Designing a minibinder against a methylated-DNA–protein-cysteine methyltransferase

This site posed a problem of mixed chemistry: acidic side chains, which are costly to take out of water without a polar partner, lay alongside nonpolar groups and exposed loop backbone. The target was a methylated-DNA–protein-cysteine methyltransferase from an unclassified Candidatus Bathyarchaeota archaeon, and the binder was a helical protein of 72 residues. All structures and outcomes here were computed, and none was measured.

Target sequence: MRVRGARISYYDSPVGRFWFAFNRKGVFAASLRDRATFLSWLAARGVEASPRPAGMPGQLEAELDAYFSGQPVEFEAPIWFAWGTDFQRAVWEVVRSIPYGQTRSYSWVAERVGRPRACRAVGAALKANPILLLVPCHRVVRADGSLGGFSPGLEVKEWLLRHEGALQGQRQRSQGRMGRR

Starting binder sequence: MSEAERRIRRYARELRELARRVPSPSPRRFALAAAEYYGRLYFRRRPPGISEEQMERIAEADLAFMRGYVPR

A model of the two together, with the target as the first chain:
Amino acid sequence: MRVRGARISYYDSPVGRFWFAFNRKGVFAASLRDRATFLSWLAARGVEASPRPAGMPGQLEAELDAYFSGQPVEFEAPIWFAWGTDFQRAVWEVVRSIPYGQTRSYSWVAERVGRPRACRAVGAALKANPILLLVPCHRVVRADGSLGGFSPGLEVKEWLLRHEGALQGQRQRSQGRMGRR
Amino acid sequence: MSEAERRIRRYARELRELARRVPSPSPRRFALAAAEYYGRLYFRRRPPGISEEQMERIAEADLAFMRGYVPR
Repeated sequence: MRVRGARISYYDSPVGRFWFAFNRKGVFAASLRDRATFLSWLAARGVEASPRPAGMPGQLEAELDAYFSGQPVEFEAPIWFAWGTDFQRAVWEVVRSIPYGQTRSYSWVAERVGRPRACRAVGAALKANPILLLVPCHRVVRADGSLGGFSPGLEVKEWLLRHEGALQGQRQRSQGRMGRR
Repeated sequence: MSEAERRIRRYARELRELARRVPSPSPRRFALAAAEYYGRLYFRRRPPGISEEQMERIAEADLAFMRGYVPR
């Protein structure tokens, strides 16, 4: 078994219960699907974890509290990719670089991974994101500003973006061409 | 209980009732998750750094958002 010492925990939020899987290397899966579905997803990938939740890792819990309180969190809790092709992992790493409250297009991501014509493949890689929220695939939208897809539902994607101030076009940063002027 | 707590509980109840009128499964699940959170889970563990008044505003916004999924 490639993943060892897997434990699960959960965090309750306005958009549902997030389930996390982690070991001593860090968080390697996160989902809004129910516990049974989450455990089956792990089992299909060779990971057996007790269905009884462990305590939430303290750094992750504090960052989730800050995030859902409206603070612009850059998650520092350790994560690692147990799965994924080289292309998928490159996409997920680029997406991790999108700042809180900002969005980028699928084509921007495709260009950043060195595959500028691969927008559909980027979309497929984002759908396969194993670590929801901590890899912020909700921040990738279509070039015209429409949401595109999102595995947990577009309602959740819109909520997360509104929560971050990304859909309001908030003027404090974006309209301030030079707040120093 | 405070006025903010009373309103949060009311919004949760309204979200639950509204969910019964949402035909699509994904938005309906979202409304039910929000209702469960604002009506129960929030009061079991209140996240630090957010006031009841801020949570009230978030709950109200969710209710307004979900009204758009109810057929006319």

Each variant added one mutation to the baseline, meaning the best design so far, and was compared with it.

1. The first mutation was tyrosine 37 to serine, in the binder's second helix, where the ring lay against the target's Asp12, Ser13 and Pro14. Once it was made, the predicted grip was far looser. The variant could not be placed reliably on the target, perhaps because serine was too small to cover that stretch.

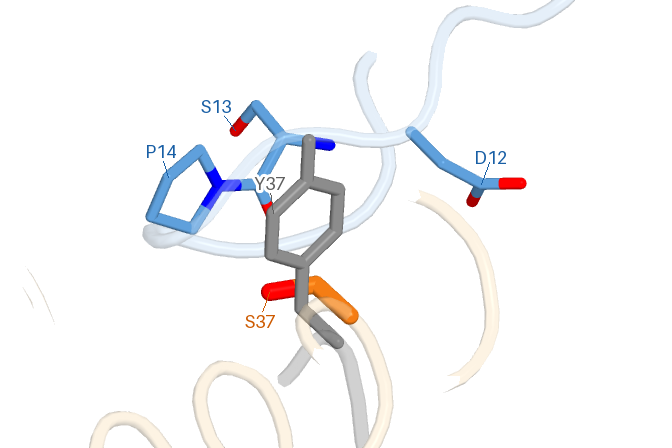
Tyrosine 37 (gray) to serine (orange), overlaid on the earlier pose, with target Asp12, Ser13 and Pro14 in blue. Dashes in these pictures mark polar contacts in a single prediction; the text goes by what most predictions agree on, which may be fewer bonds.

2. Isoleucine 50 to lysine altered a binder loop residue that rested on target Ser69. When evaluated, it hurt predicted binding badly. Lysine kept that contact and hydrogen-bonded to the Ser69 backbone, so the new bond apparently did not repay exchanging a branched, nonpolar group for a flexible, charged one.

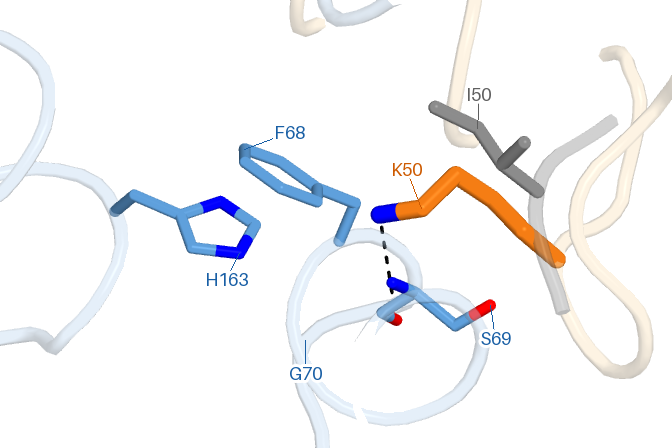
Isoleucine 50 to lysine, with target Phe68, Ser69, Gly70 and His163.

3. In the same loop, proline 48 to glycine replaced a residue that touched target Asp65 and made a backbone hydrogen bond to Ser69. In this variant, the modelled interaction was greatly weakened. No dependable binding arrangement emerged, and glycine's backbone freedom may have unsettled the loop.

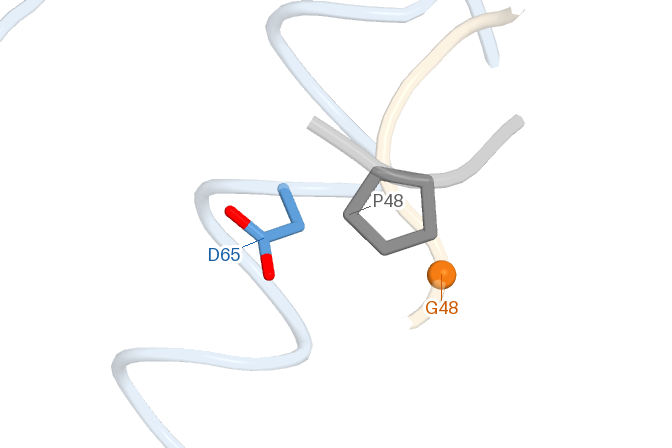
Proline 48 to glycine, with target Asp65.

4. Phenylalanine 65 to histidine changed a ring in the binder's third helix that leaned on target Glu155 and Glu158. The model indicated a weaker interface. Histidine touched and hydrogen-bonded to Glu158 but lost Glu155, suggesting that the larger ring's coverage was worth more than the polar bond.

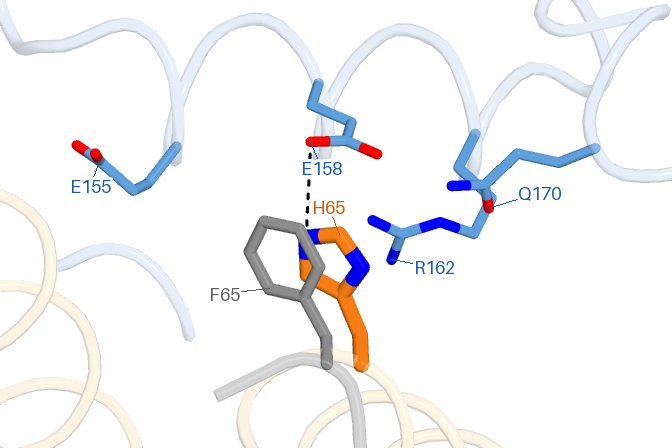
Phenylalanine 65 to histidine, with target Glu155, Glu158 and Arg162.

5. Arginine 45 to glutamine neutralized a second-helix binder residue that lay against target Glu61 and formed salt bridges with Glu61 and Asp65. With this change, the binder was expected to hold far more loosely. Its position became uncertain, plausibly because a neutral amide could not balance those acids.

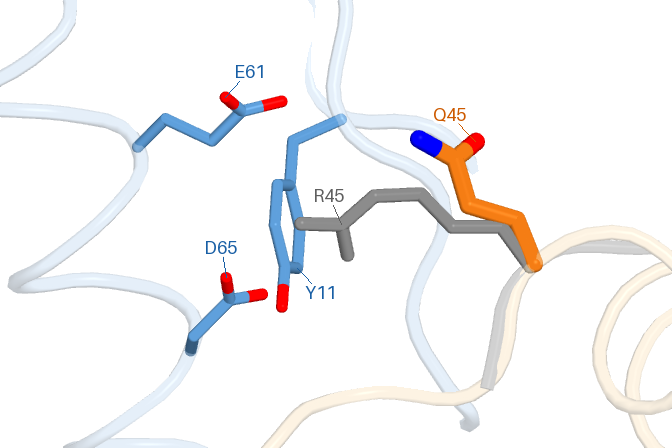
Arginine 45 to glutamine, overlaid on the earlier pose, with target Glu61 and Asp65.

6. Arginine 45 to lysine offered the same target acids a different positive group. This hurt computed binding, though less than glutamine had. Lysine bridged only to Glu61, while binder Asp62 gained packing against target Trp159. Charge probably supplied part of arginine's value, and its broad guanidinium group added the reach to span both acids.

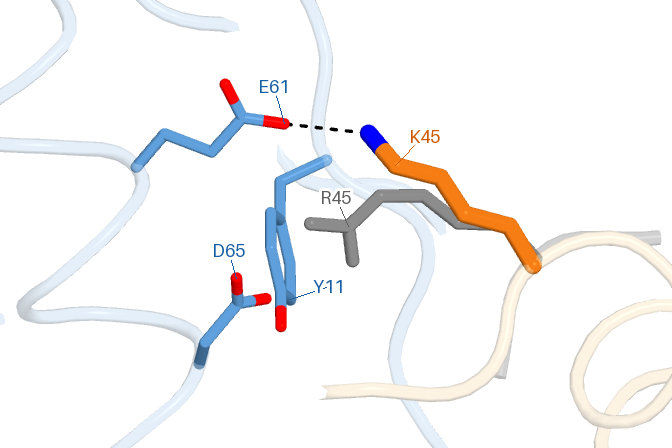
Arginine 45 to lysine, with target Tyr11, Glu61 and Asp65.

7. Tyrosine 37 to methionine put a flexible, nonpolar chain where the binder's ring covered target Asp12 through Pro14. The predicted interaction was much weaker in this variant. As with serine, no trustworthy placement emerged, suggesting that nonpolar bulk could not stand in for tyrosine.

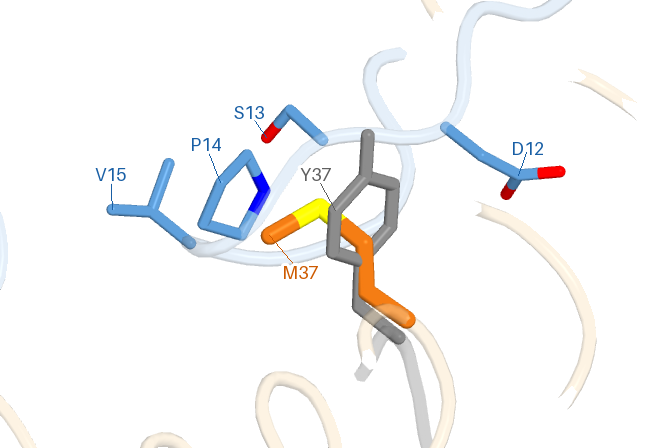
Tyrosine 37 to methionine, overlaid on the earlier pose, with target Asp12 through Val15.

8. Alanine 33 to leucine enlarged a second-helix binder residue that only grazed target Pro14, Val15 and Gly16. According to the model, the interface weakened. Leucine made scarcely any contact either, so it seemingly added bulk without fitting the loop.

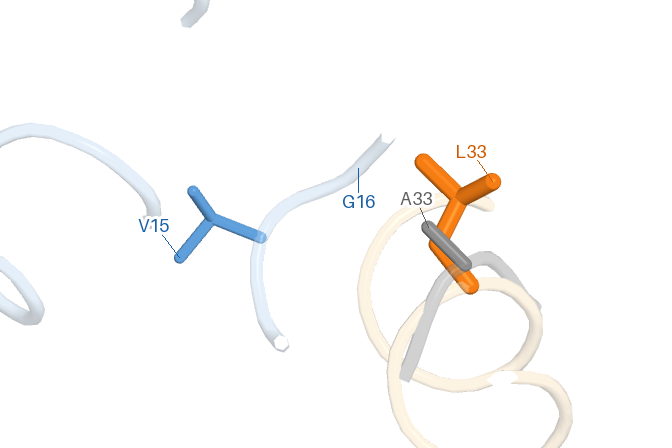
Alanine 33 to leucine, with target Val15 and Gly16.

9. Alanine 33 to arginine placed a long, charged side chain beside the same lightly touched loop. Once it was made, the predicted grip tightened, and this variant became the baseline. Arginine settled against target Val15 and Gly16 and hydrogen-bonded to the backbone of Leu32. Given leucine's result, reach and a polar tip probably mattered more than size alone.

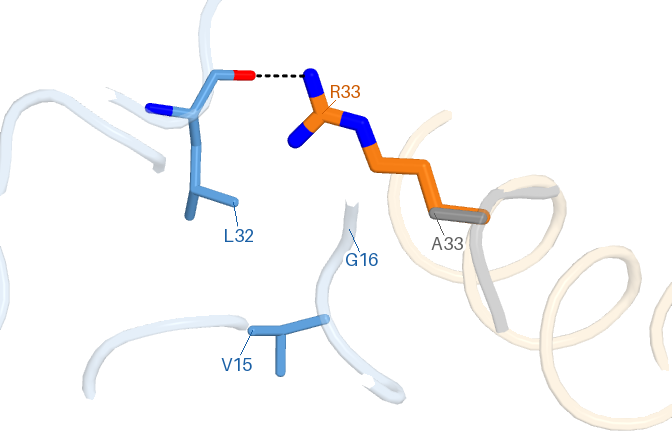
Alanine 33 to arginine, with target Val15, Gly16 and Leu32.

10. Leucine 41 to glutamine changed a second-helix binder residue that pressed against target Asp12. On evaluation, it helped predicted binding and was carried forward with Arg33. Glutamine kept the contact and added a hydrogen bond to Asp12, whose carboxylate likely preferred an amide neighbor to a hydrocarbon.

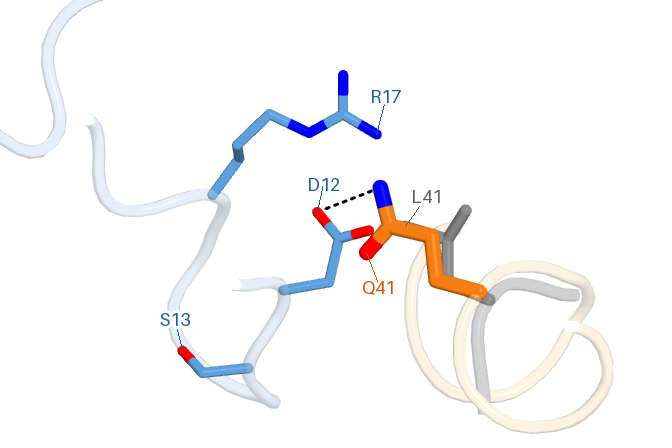
Leucine 41 to glutamine, with target Asp12, Ser13 and Arg17.

11. Phenylalanine 30 to leucine shrank a second-helix binder residue that contacted target Glu155, Val156 and Trp159. In this variant, the computed interaction was strengthened, and Leu30 joined the baseline. Leucine met target Val15 and Glu155. Elsewhere, binder Ala34 gained a backbone-to-backbone hydrogen bond with target Pro14, and binder Pro47 and Ile58 reached target Asp65 and Ser69, respectively. The binder also lost the hydrogen bonds from Arg33 and Gln41, along with Pro48's packing on target Asp65. The smaller side chain may have let the whole binder settle differently.

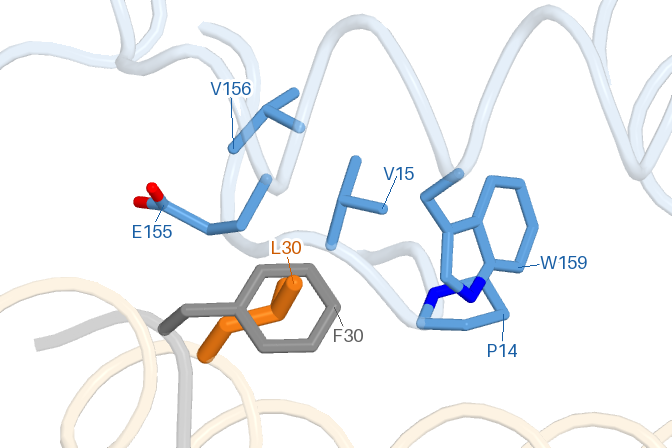
Phenylalanine 30 to leucine, with target Val15, Glu155, Val156 and Trp159.

12. Tyrosine 37 to arginine introduced a positive charge where the binder's ring still met target Asp12, Ser13 and Pro14. The model reported a far weaker interface. It could not position the variant with confidence, suggesting that even a charge complementary to Asp12 could not replace the ring's fit.

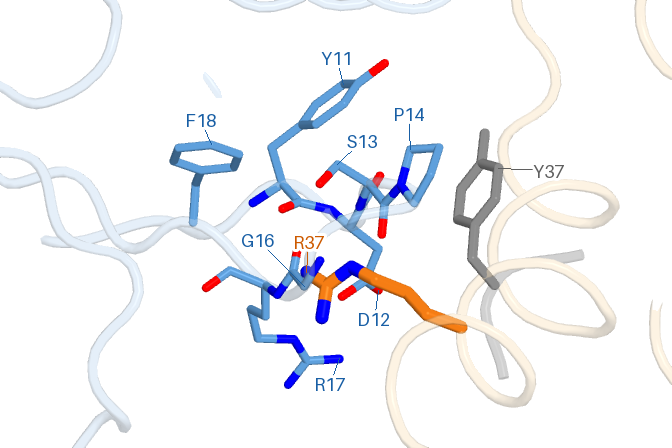
Tyrosine 37 to arginine, overlaid on the earlier pose, with target Asp12, Ser13, Pro14 and their neighbors.

13. Glutamine 54 to threonine changed a third-helix binder residue that merely brushed target Ser69. With threonine in place, the expected hold was far looser. The contact remained marginal and did not explain the result, although threonine's branching near the backbone is generally unfavorable in helices.

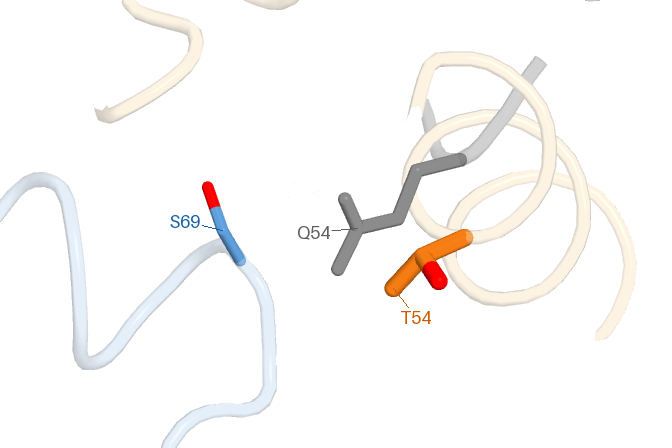
Glutamine 54 to threonine, with target Ser69.

14. Proline 48 to serine altered the binder loop, where proline now hardly touched target Asp65. It neither helped nor hurt predicted binding appreciably, and the baseline kept proline. Serine made backbone and side-chain hydrogen bonds to Asp65, perhaps offsetting lost rigidity as glycine could not, although glycine had been tried on an earlier baseline.

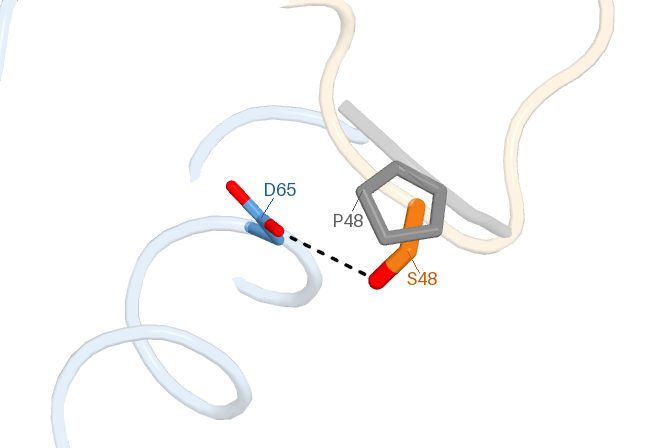
Proline 48 to serine, with target Asp65.

15. Isoleucine 58 to phenylalanine enlarged a third-helix binder residue resting on target Ser69. In this variant, the modelled interaction was weakened. The ring still met Ser69, binder Arg33 gained hydrogen bonds to the target backbone at Val15 and Leu32, and binder Pro48 regained its packing on target Asp65. These contacts left the decline unexplained.

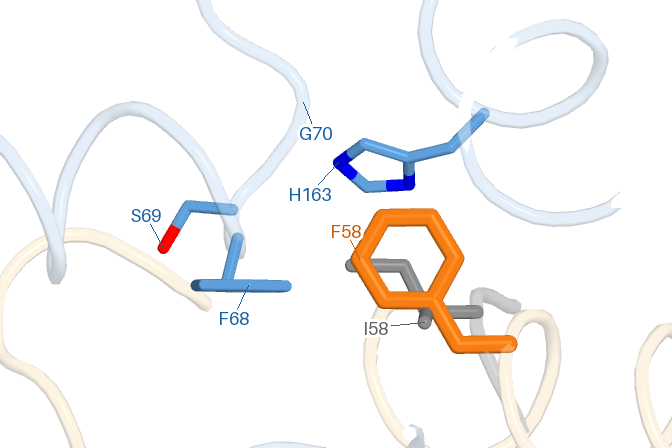
Isoleucine 58 to phenylalanine, with target Phe68, Ser69, Gly70 and His163.

The best design was variant 11, which combined alanine 33 to arginine, leucine 41 to glutamine and phenylalanine 30 to leucine. It was predicted to bind far better than the starting design, and its interface was modelled with confidence.

Final binder sequence: MSEAERRIRRYARELRELARRVPSPSPRRLALRAAEYYGRQYFRRRPPGISEEQMERIAEADLAFMRGYVPR

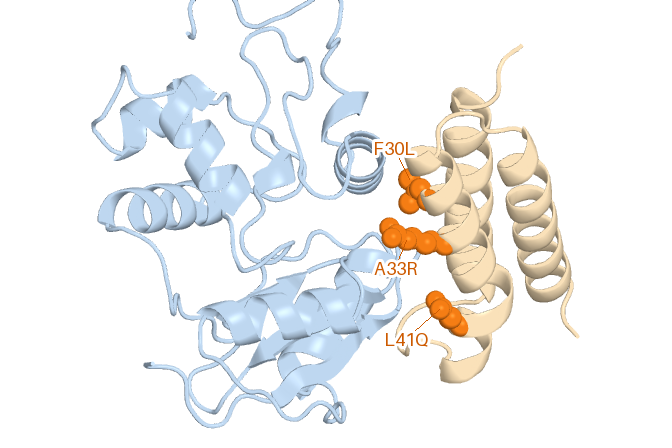
The final complex, with the target pale blue, the binder pale orange and the mutated side chains as orange spheres.

The predictions favored a binder whose second helix followed the target from Asp12 to Gly16, with a tyrosine ring at 37, a long hydrogen-bond donor at 33 and a polar amide at 41, supported by Tyr38 and the Ala34 backbone. They preferred arginine at 45 to span target Glu61 and Asp65. Against the target helix bearing Glu155, they favored a medium-sized aliphatic residue at 30 and phenylalanine at 65. Binder Ser26, Pro27, Asp62 and Tyr69 also met that helix but were never varied. Near target Ser69, isoleucine was preferred at 50 and 58.

The predictions argued against replacing binder Tyr37, shortening or neutralizing Arg45, and introducing leucine at 33, glycine at 48, lysine at 50, threonine at 54, phenylalanine at 58 or histidine at 65. An added hydrogen bond was by itself a poor guide to predicted binding, since such bonds appeared in better, unchanged and worse variants alike.